The target is the bacterial thiosulfate sulfurtransferase GlpE.

Target sequence: MEDSMQAAYAGDRSVTEVFESLKADSSATLVDVRTNAEWTFVGIPDLSMIGKEVVLAEWQGFPSNGPHEGFANQLSDALMQKGLDQNAAIFFLCRSGVRSKAAAIAMTALGYKKCYNIANGFEGGHDAEGHRGSVSGWKAQGLPWSQG

Starting minibinder sequence: QTREEIADYAIKKYEENVEKKVKKEEDEKEIQREYDKLEQLKKPYKKIVKIFKGRKDYKLLKLVMQYVQSLIRDGEKVDEERLLKIARKALQ

Modelled complex:
């Protein structure tokens, strides 16, 4: 209990650890906080093989420069509609881990106890040529994803 | 008989053409308003707007602009060459 009183969120997890947790825990949920444009042009994790759907909740809007006002409450409502309470493990995904860390912190402040940031996100860092998706992250680790 | 049928057809056709024209004009006005909002963004994005100008594909333009904005927010440099590459890929 004392550990969770001091933590801004539950910590970082690798994409591999996240995928294993999603398989093992029926209430574990992946929240993708990227933009609709990123989902469209880059792709989205595909959890259909383990019987799950990715929860899509944009952290930032367009053309606004800040996070969506009410992000945490709207996401909480969506999670509760899926039958999840604040003890469910929630893994937050963005491009490289920055937006998703902010989202994990916001949901922890709302009372969620197991909010994890996915280290390196969907596309990860840059290679020597300045391209993402081949060094680290969901895509680079060969985890399932689709583009629609 | 035949004259009444011709008149009824002409009235129906006129009403259909008016409805189609109003819908098209409303769509064009909506598209133009969204382009105007996007032109309020910084000057580097005007080139992307020009590439899409004659295509009337506002949804694709908005997605491209949203994607570029997400890169800039992540601290990436998006020069003209990168903008054109993103726009060309989206048009494929």
């Amino acid at each position: 209990m004392e550990d969770s009183m001091q933590a801004a969120y539950a910590g970082d997890r690798s994409v591999t650890e996240v995928f294993e947790s999603l398989k093992a825990d029926s209430s574990a949920t992946l929240v993708d906080v990227r933009t609709n444009a990123e989902w469209t042009f880059v792709g989205i994790p595909d959890l259909s093989m383990i019987g799950k759907e990715v929860v899509l909740a944009e952290w930032q809007g367009f053309p606004s420069n800040g996070p969506h006002e009410g992000f945490a409450n709207q996401l909480s409502d969506a999670l509760m509609q899926k039958g999840l309470d604040q003890n469910a493990a929630i893994f937050f995904l963005c491009r490289s881990g920055v937006r998703s860390k902010a989202a994990a912190i916001a949901m922890t402040a709302l009372g969620y106890k197991k909010c994890y940031n996915i280290a390196n996100g969907f596309e990860g860092g840059h290679d020597a040529e300045g391209h993402r998706g081949s060094v680290s992250g969901w895509k680079a680790q060969g985890l399932p994803w689709s583009q629609g | 008989q035949t004259r009444e049928e011709i008149a009824d057809y002409a009235i129906k056709k006129y009403e259909e053409n008016v409805e189609k024209k109003v819908k098209k004009e409303e769509d064009e006005k909506e598209i133009q308003r969204e382009y105007d909002k996007l032109e309020q963004l910084k000057k580097p994005y005007k080139k992307i707007v020009k590439i899409f100008k004659g295509r009337k594909d506002y949804k694709l333009l908005k997605l491209v602009m949203q994607y570029v904005q997400s890169l800039i927010r992540d601290g990436e440099k998006v020069d003209e060459e990168r903008l054109l590459k993103i726009a060309r890929k989206a048009l494929q």

All structures and binding outcomes here are computed predictions, and none has been measured.

## Trial 1: Leu41 and Glu76

With valine in place of Leu41 and lysine in place of Glu76 in the binder, the predicted effect on binding is unfavorable. In the starting design, Leu41 only grazes the target's Phe62 and Pro63, while Glu76, in a loop, hydrogen bonds to target His126 and forms a salt bridge with Arg132. The variant cannot be placed reliably. Putting a positive charge beside that arginine is a plausible cause, though the mutations are not tested separately. The starting design remains the current lead.

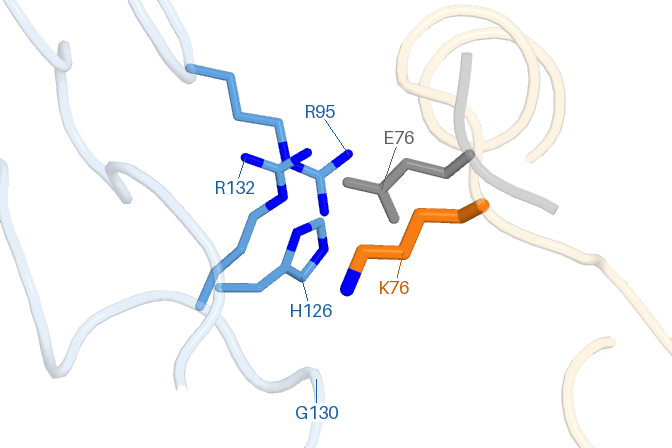
Lysine in place of Glu76 near target Arg95, His126 and Arg132, with the old side chain gray, the new one orange and target residues blue. The close-ups each come from a single predicted structure, whose polar contacts are dashed; the description keeps to bonds found in a majority of the models.

## Trial 2: Gln69 and Arg73

Isoleucine in place of Gln69 and leucine in place of Arg73 make the design bind worse in the prediction. Both sit on helix 3. Gln69 lies against target Phe62 and Pro63 and hydrogen bonds to the Pro63 backbone, while Arg73 bonds to target Gln60 and the backbone of Gly61 and Ser64. Aliphatic side chains cannot make these bonds, which may explain why no clear binding mode emerges.

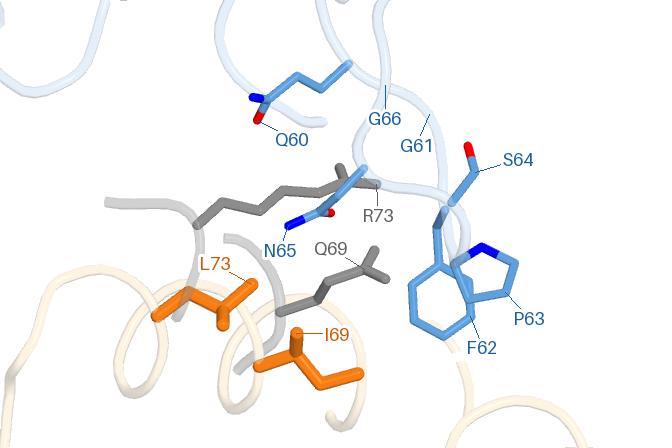
Isoleucine in place of Gln69 and leucine in place of Arg73, beside the target loop from Gln60 to Gly66.

## Trial 3: Leu71

Against the current lead, the variant with tryptophan in place of Leu71 loses on predicted affinity. This helix 3 leucine only brushes target Arg95, so there is little contact to lose. The large indole may crowd its surroundings, but the variant's placement is too uncertain to tell.

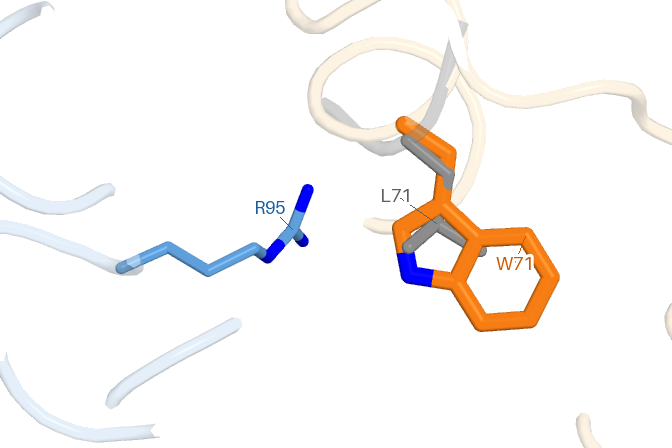
Tryptophan in place of Leu71, next to target Arg95.

## Trial 4: Gln69

Should the binder carry tryptophan in place of Gln69, its affinity is expected to hold steady. The ring rests against target Gln60, Phe62 and Ser64, giving up the bond to the Pro63 backbone. The binder shifts, bringing its Ala10, Lys13 and Asn17 onto the same target loop, but its Gln66 and Ser70 lose hydrogen bonds to target Glu58 and Arg95, respectively. New packing seems to offset lost polar contacts, and the mutation is not kept.

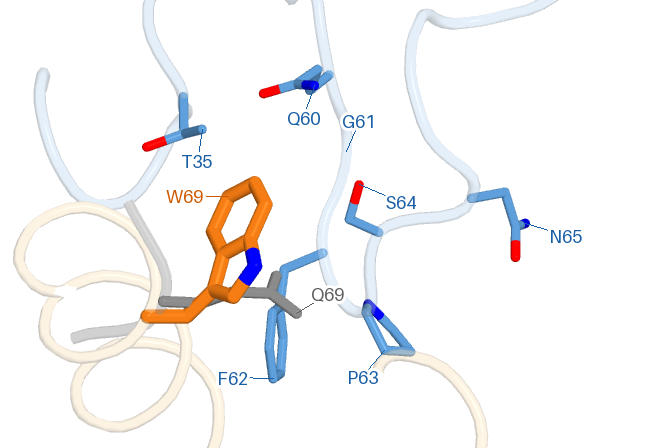
Tryptophan in place of Gln69, with target Gln60, Phe62, Pro63 and Ser64.

## Trial 5: Leu60 and Val64

Introducing isoleucine in place of Leu60 and tyrosine in place of Val64 leaves the computed affinity about the same. Both new helix 3 residues touch target Phe41, where previously only the valine did. The binder moves, and its Glu76 gains a salt bridge to target Arg95, while its Lys62 and Met65 leave target Phe62 and its Gln66 leaves target Thr35. This looks like another even trade, and the current lead stays.

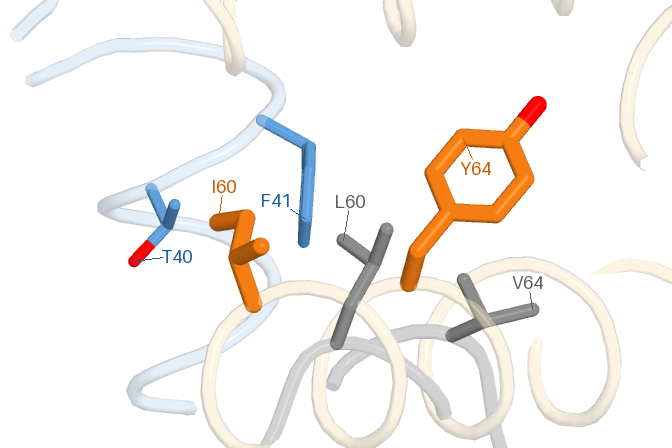
Isoleucine in place of Leu60 and tyrosine in place of Val64, by target Thr40 and Phe41.

## Trial 6: Leu63 and Gln69

For phenylalanine in place of Leu63 with histidine in place of Gln69, the predicted binding verdict is unfavorable. Leu63, on helix 3, nestles against target Asn36, Ala37 and Phe41, and the variant finds no dependable pose. Since position 69 tolerates tryptophan, one suspects a rigid ring fitting poorly at 63, but histidine could also contribute by losing the bond to target Pro63.

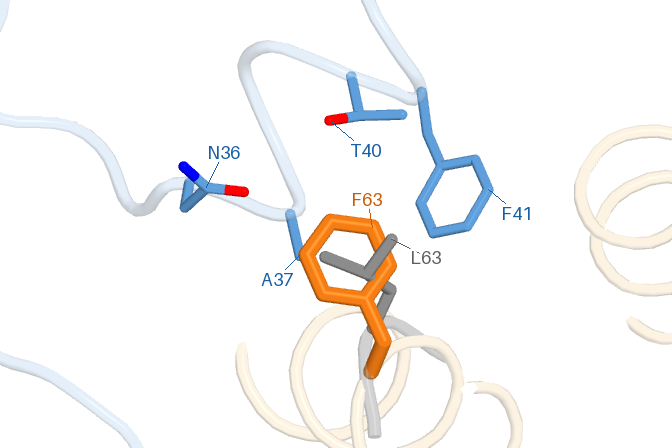
Phenylalanine in place of Leu63, among target Asn36, Ala37, Thr40 and Phe41.

## Trial 7: Tyr67 and Ser70

Methionine in place of Tyr67 and lysine in place of Ser70 make predicted binding far worse. From the middle of helix 3, Tyr67 covers target Ala37, Glu38, Phe41 and Val42, while Ser70 touches target Glu38 and hydrogen bonds to Arg95. The new complex is poorly defined. Methionine lacks the broad, flat ring, and lysine could be repelled by Arg95, so either may be responsible.

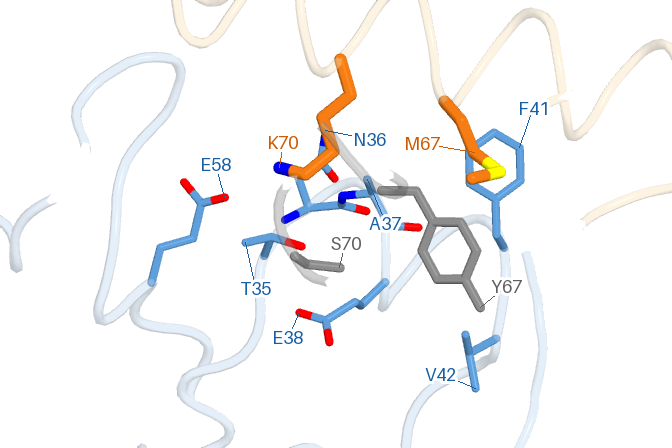
Methionine in place of Tyr67 and lysine in place of Ser70, overlaid on the earlier design's pose near target Ala37, Glu38, Phe41 and Val42.

## Trial 8: Gln69 and Ser70

Compared with the current lead, the variant with asparagine in place of Gln69 and valine in place of Ser70 wins on predicted affinity. Asn69 still touches target Phe62 and now hydrogen bonds to target Asn65 instead of Pro63. Val70 gives up serine's bonds to target Arg95 and sits against Thr35 and Glu38. As the binder shifts, its Glu76 pairs with target Arg95, and its Arg73 loses much of its hold on the target loop.

A small nonpolar side chain may fill the space at 70 better, and the shorter amide may suit the new pose, but neither mutation can be credited alone. Both are carried forward in the current lead.

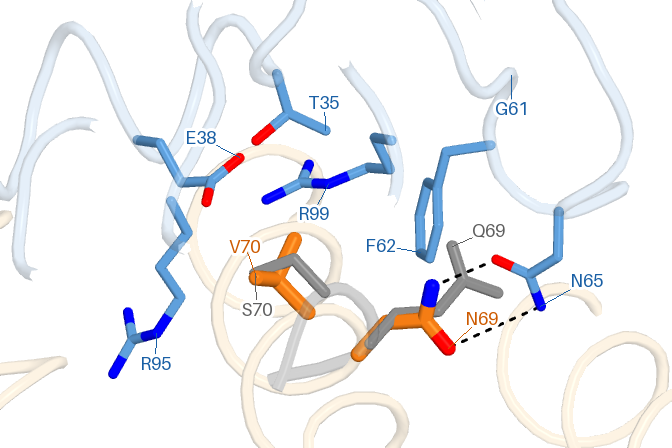
Asparagine in place of Gln69 and valine in place of Ser70, with target Thr35, Glu38, Phe62, Asn65 and Arg95.

## Trial 9: Gln66 and Ala90

If the binder takes glutamate in place of Gln66 and methionine in place of Ala90, its modelled affinity falls sharply. Gln66, on helix 3, fits among target Thr35, Ala37 and Phe62, hydrogen bonding to the Ala37 backbone and to Glu58. Glutamate lacks the amide donor and would put like charges together. Methionine may also be too large where Ala90, on helix 4, meets target Phe41. No trustworthy pose is available to separate these explanations.

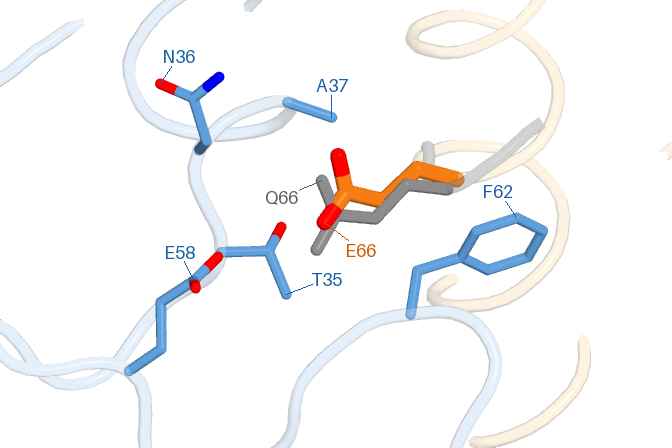
Glutamate in place of Gln66, with target Thr35, Ala37, Glu58 and Phe62.

## Trial 10: Met65

Putting phenylalanine in place of Met65 greatly decreases predicted affinity. The methionine, on helix 3, leans on target Phe62, and the variant has no well-defined docking position. Pairing two aromatic rings can be favorable, but this spot probably needs a flexible chain that can mold itself around the target's ring.

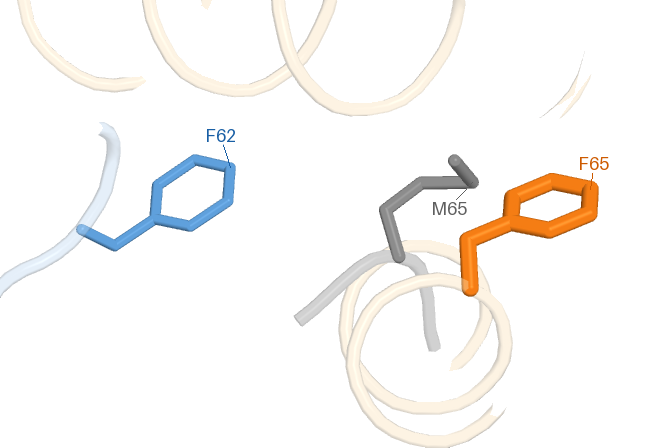
Phenylalanine in place of Met65, beside target Phe62.

## Trial 11: Gln66

Looking at phenylalanine in place of Gln66, the computed binding verdict is strongly unfavorable. This single mutation shows that position 66 matters by itself. The variant cannot be docked convincingly, presumably because the ring adds bulk while offering no hydrogen bond to target Ala37 or Glu58.

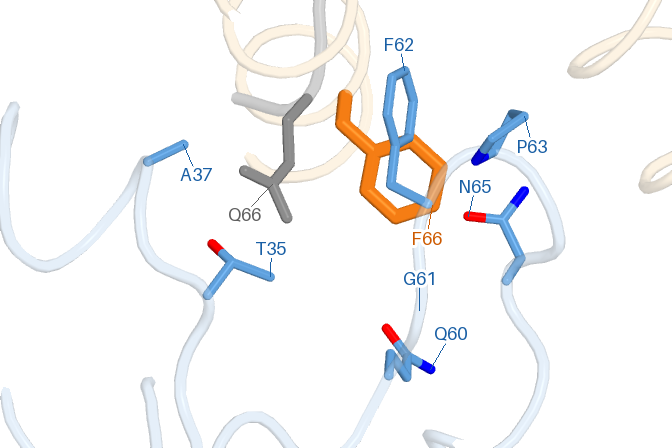
Phenylalanine in place of Gln66, overlaid on the earlier design's pose near target Thr35, Ala37 and Phe62.

## Trial 12: Glu76

Aspartate in place of Glu76 makes no real difference to predicted binding. The shorter loop residue keeps the salt bridge to target Arg95 and, in a shifted pose, adds one to Arg132 and a hydrogen bond to His126. The extra contacts bring no evident gain, perhaps because such polar pairs compete with water. The current lead keeps glutamate.

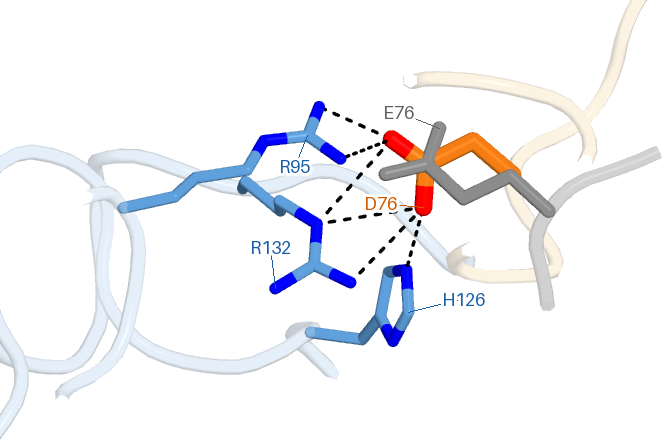
Aspartate in place of Glu76, with target Arg95, His126 and Arg132.

## Trial 13: Tyr67 and Leu71

Against the current lead, phenylalanine in place of Tyr67 with valine in place of Leu71 loses heavily on predicted affinity. Phenylalanine keeps the ring that covers target Ala37, Glu38, Phe41 and Val42, yet no reliable pose results. The tyrosine hydroxyl may matter, although it shows no hydrogen bond to the target. Alternatively, valine, a poorer helix former than leucine, may unsettle helix 3 from a position that only skims target Arg95.

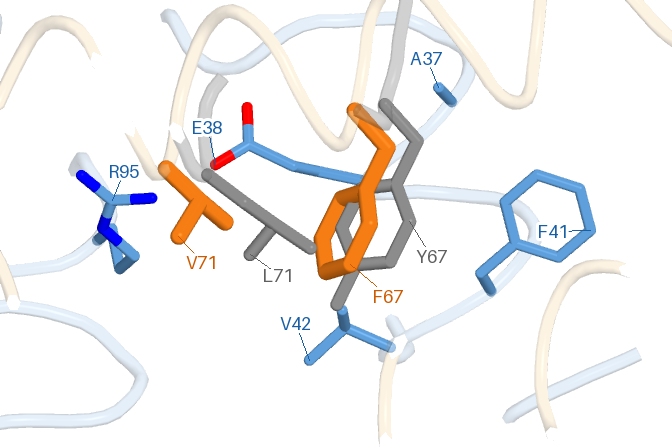
Phenylalanine in place of Tyr67 and valine in place of Leu71, with target Glu38, Phe41, Val42 and Arg95.

## Trial 14: Tyr9

Should the binder carry phenylalanine in place of Tyr9, its affinity is predicted to rise greatly. This helix 1 residue rests on target Pro63 both before and after, and the only other change is that binder Asn69 loses contact with target Phe62. A less polar ring may suit the proline or the binder's own core, but the contacts do not explain so large a gain. This variant becomes the current lead.

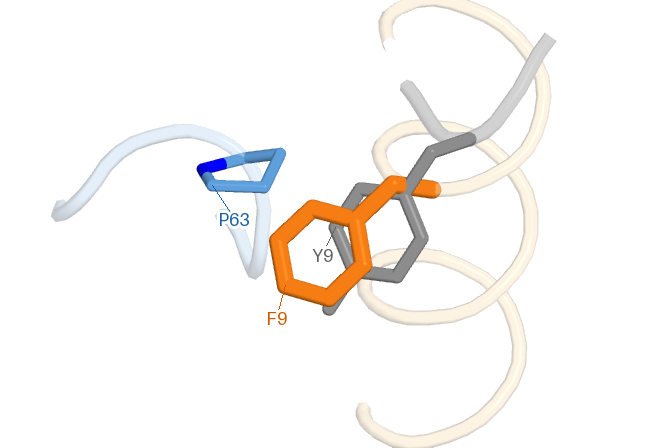
Phenylalanine in place of Tyr9, beside target Pro63.

## Trial 15: Val78

Introducing isoleucine in place of Val78 leaves predicted affinity essentially unchanged. Neither side chain makes lasting contact with the target from this loop position, so an extra carbon apparently has little to act on. Valine stays.

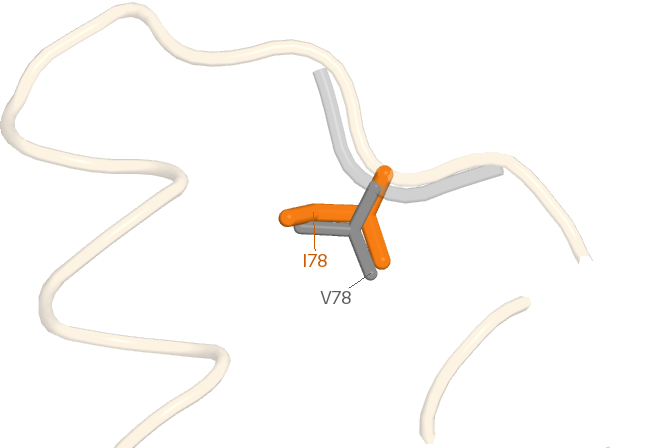
Isoleucine in place of Val78, with no target residue close enough to be drawn.

## Trial 16: Gln66 and Asp74

With glutamate in place of both Gln66 and Asp74, the predicted effect on binding is very unfavorable. Glu66 still touches target Ala37 and Phe62, but its hydrogen bonds are gone and its charge sits near target Glu58. Further along helix 3, Glu74 keeps a salt bridge to target Arg132 and trades the one to Arg95 for Arg99.

Elsewhere, binder Phe9 and Lys13 leave target Pro63 and binder Asn69 loses its bond to target Asn65, despite new contacts with target Thr35, Phe62 and Ser64. Repulsion at 66 is the likeliest cause and fits trial 9, though glutamate is not tested there alone.

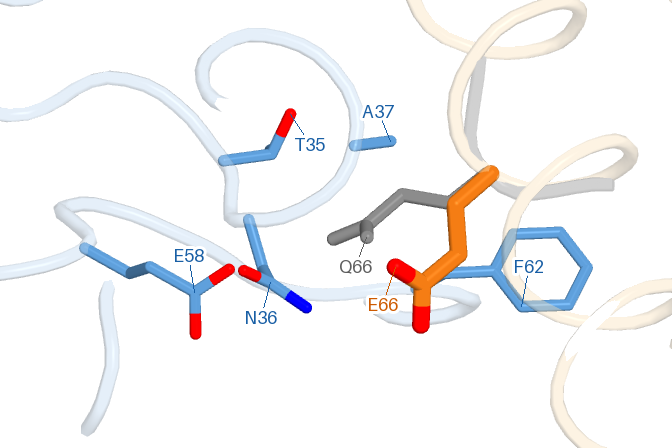
Glutamate in place of Gln66, near target Ala37, Glu58 and Phe62.

## Trial 17: Arg33 and Tyr58

Lysine in place of Arg33 and phenylalanine in place of Tyr58 make modelled binding far worse. These positions, on helices 2 and 3, have no persistent target contact before or after, and binder Asn69 even regains its contact with target Phe62. The interface does not explain the loss, which might arise within the binder's own fold.

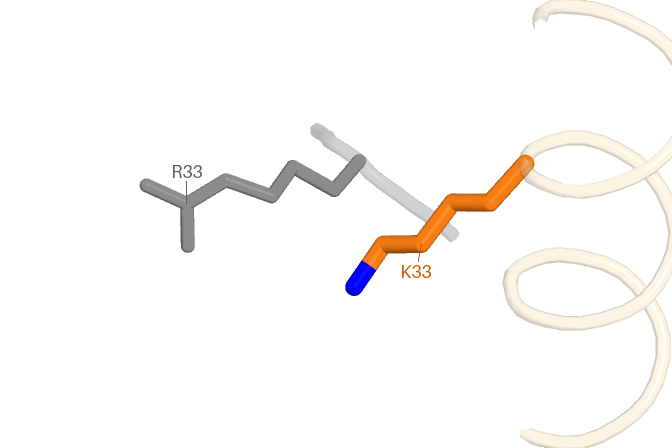
Lysine in place of Arg33, with the old binder overlaid on the new pose and no target residue near enough to be drawn.

## Trial 18: Gln66 and Tyr67

Next to the current lead, the variant with tryptophan in place of Gln66 and phenylalanine in place of Tyr67 loses by a wide margin on computed affinity. Its position on the target is unresolved. Tryptophan probably cannot fit where glutamine bonds to target Ala37 and Glu58, echoing trial 11. Removing the hydroxyl from the ring that lies on target Glu38, Phe41 and Val42 may add to the cost.

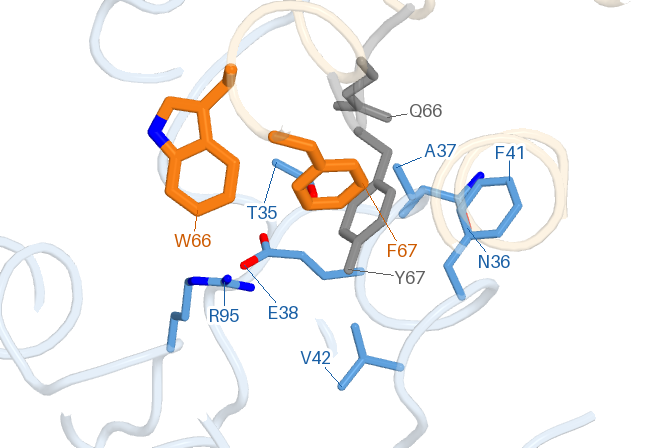
Tryptophan in place of Gln66 and phenylalanine in place of Tyr67, overlaid on the earlier design's pose near target Thr35, Ala37, Glu38 and Phe41.

## Trial 19: Gln66 and Arg73

If the binder carries alanine in place of Gln66 and glutamine in place of Arg73, its affinity is expected to fall. Ala66 touches only target Phe62, losing the bonds to Ala37 and Glu58. Arg73 is by now marginal, just reaching target Gln60 and Asn65, and Gln73 makes no stable contact. Binder Asn69 also loses its bond to target Asn65. The drop is milder than in the other Gln66 variants, possibly because alanine removes bonds without adding bulk or charge.

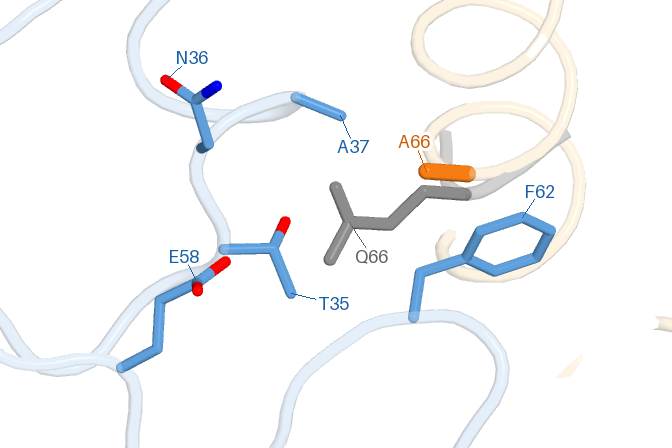
Alanine in place of Gln66, with target Thr35, Ala37, Glu58 and Phe62.

## The final design

The best design comes from trial 14, with phenylalanine in place of Tyr9, asparagine in place of Gln69 and valine in place of Ser70. It is predicted to bind far better than the start, and its interface is modelled with confidence.

Final sequence: QTREEIADFAIKKYEENVEKKVKKEEDEKEIQREYDKLEQLKKPYKKIVKIFKGRKDYKLLKLVMQYVNVLIRDGEKVDEERLLKIARKALQ

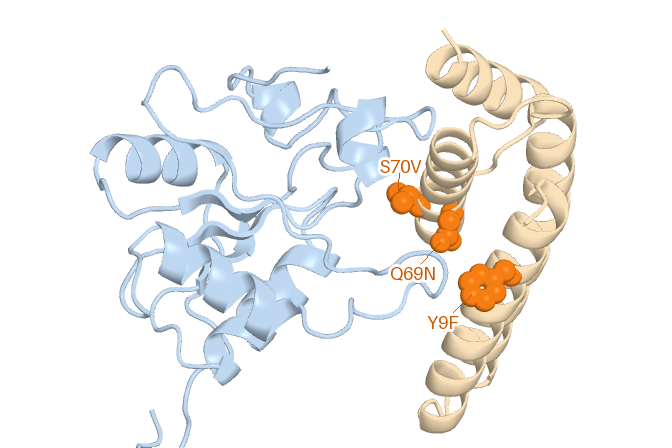
The whole final complex, with the target pale blue, the binder pale orange and side chains that differ from the start as orange spheres.

## What GlpE wants from a binder

The predictions favor an interface carried by helix 3, with Gln66 offering a neutral amide to target Ala37 and Glu58. Around it, they favor aliphatic Leu63 and aromatic Tyr67 on the target helix bearing Phe41, with small Ala90 alongside, and flexible Met65 against target Phe62. A short polar residue at 69 and a small nonpolar one at 70 are favored as a pair, as is phenylalanine on its own at 9, against target Pro63. Acidic residues at 74 and 76 complement target Arg95 and Arg132, and either acid serves at 76.

The predictions argue most directly against aromatic rings at 65 or 66 and tryptophan at 71. Paired mutations also warn against an acid or alanine at 66, lysine at 70 or 76, and replacing Leu63 or Tyr67. Even conservative changes away from the interface, as at Arg33 and Tyr58 together, can carry a large predicted cost.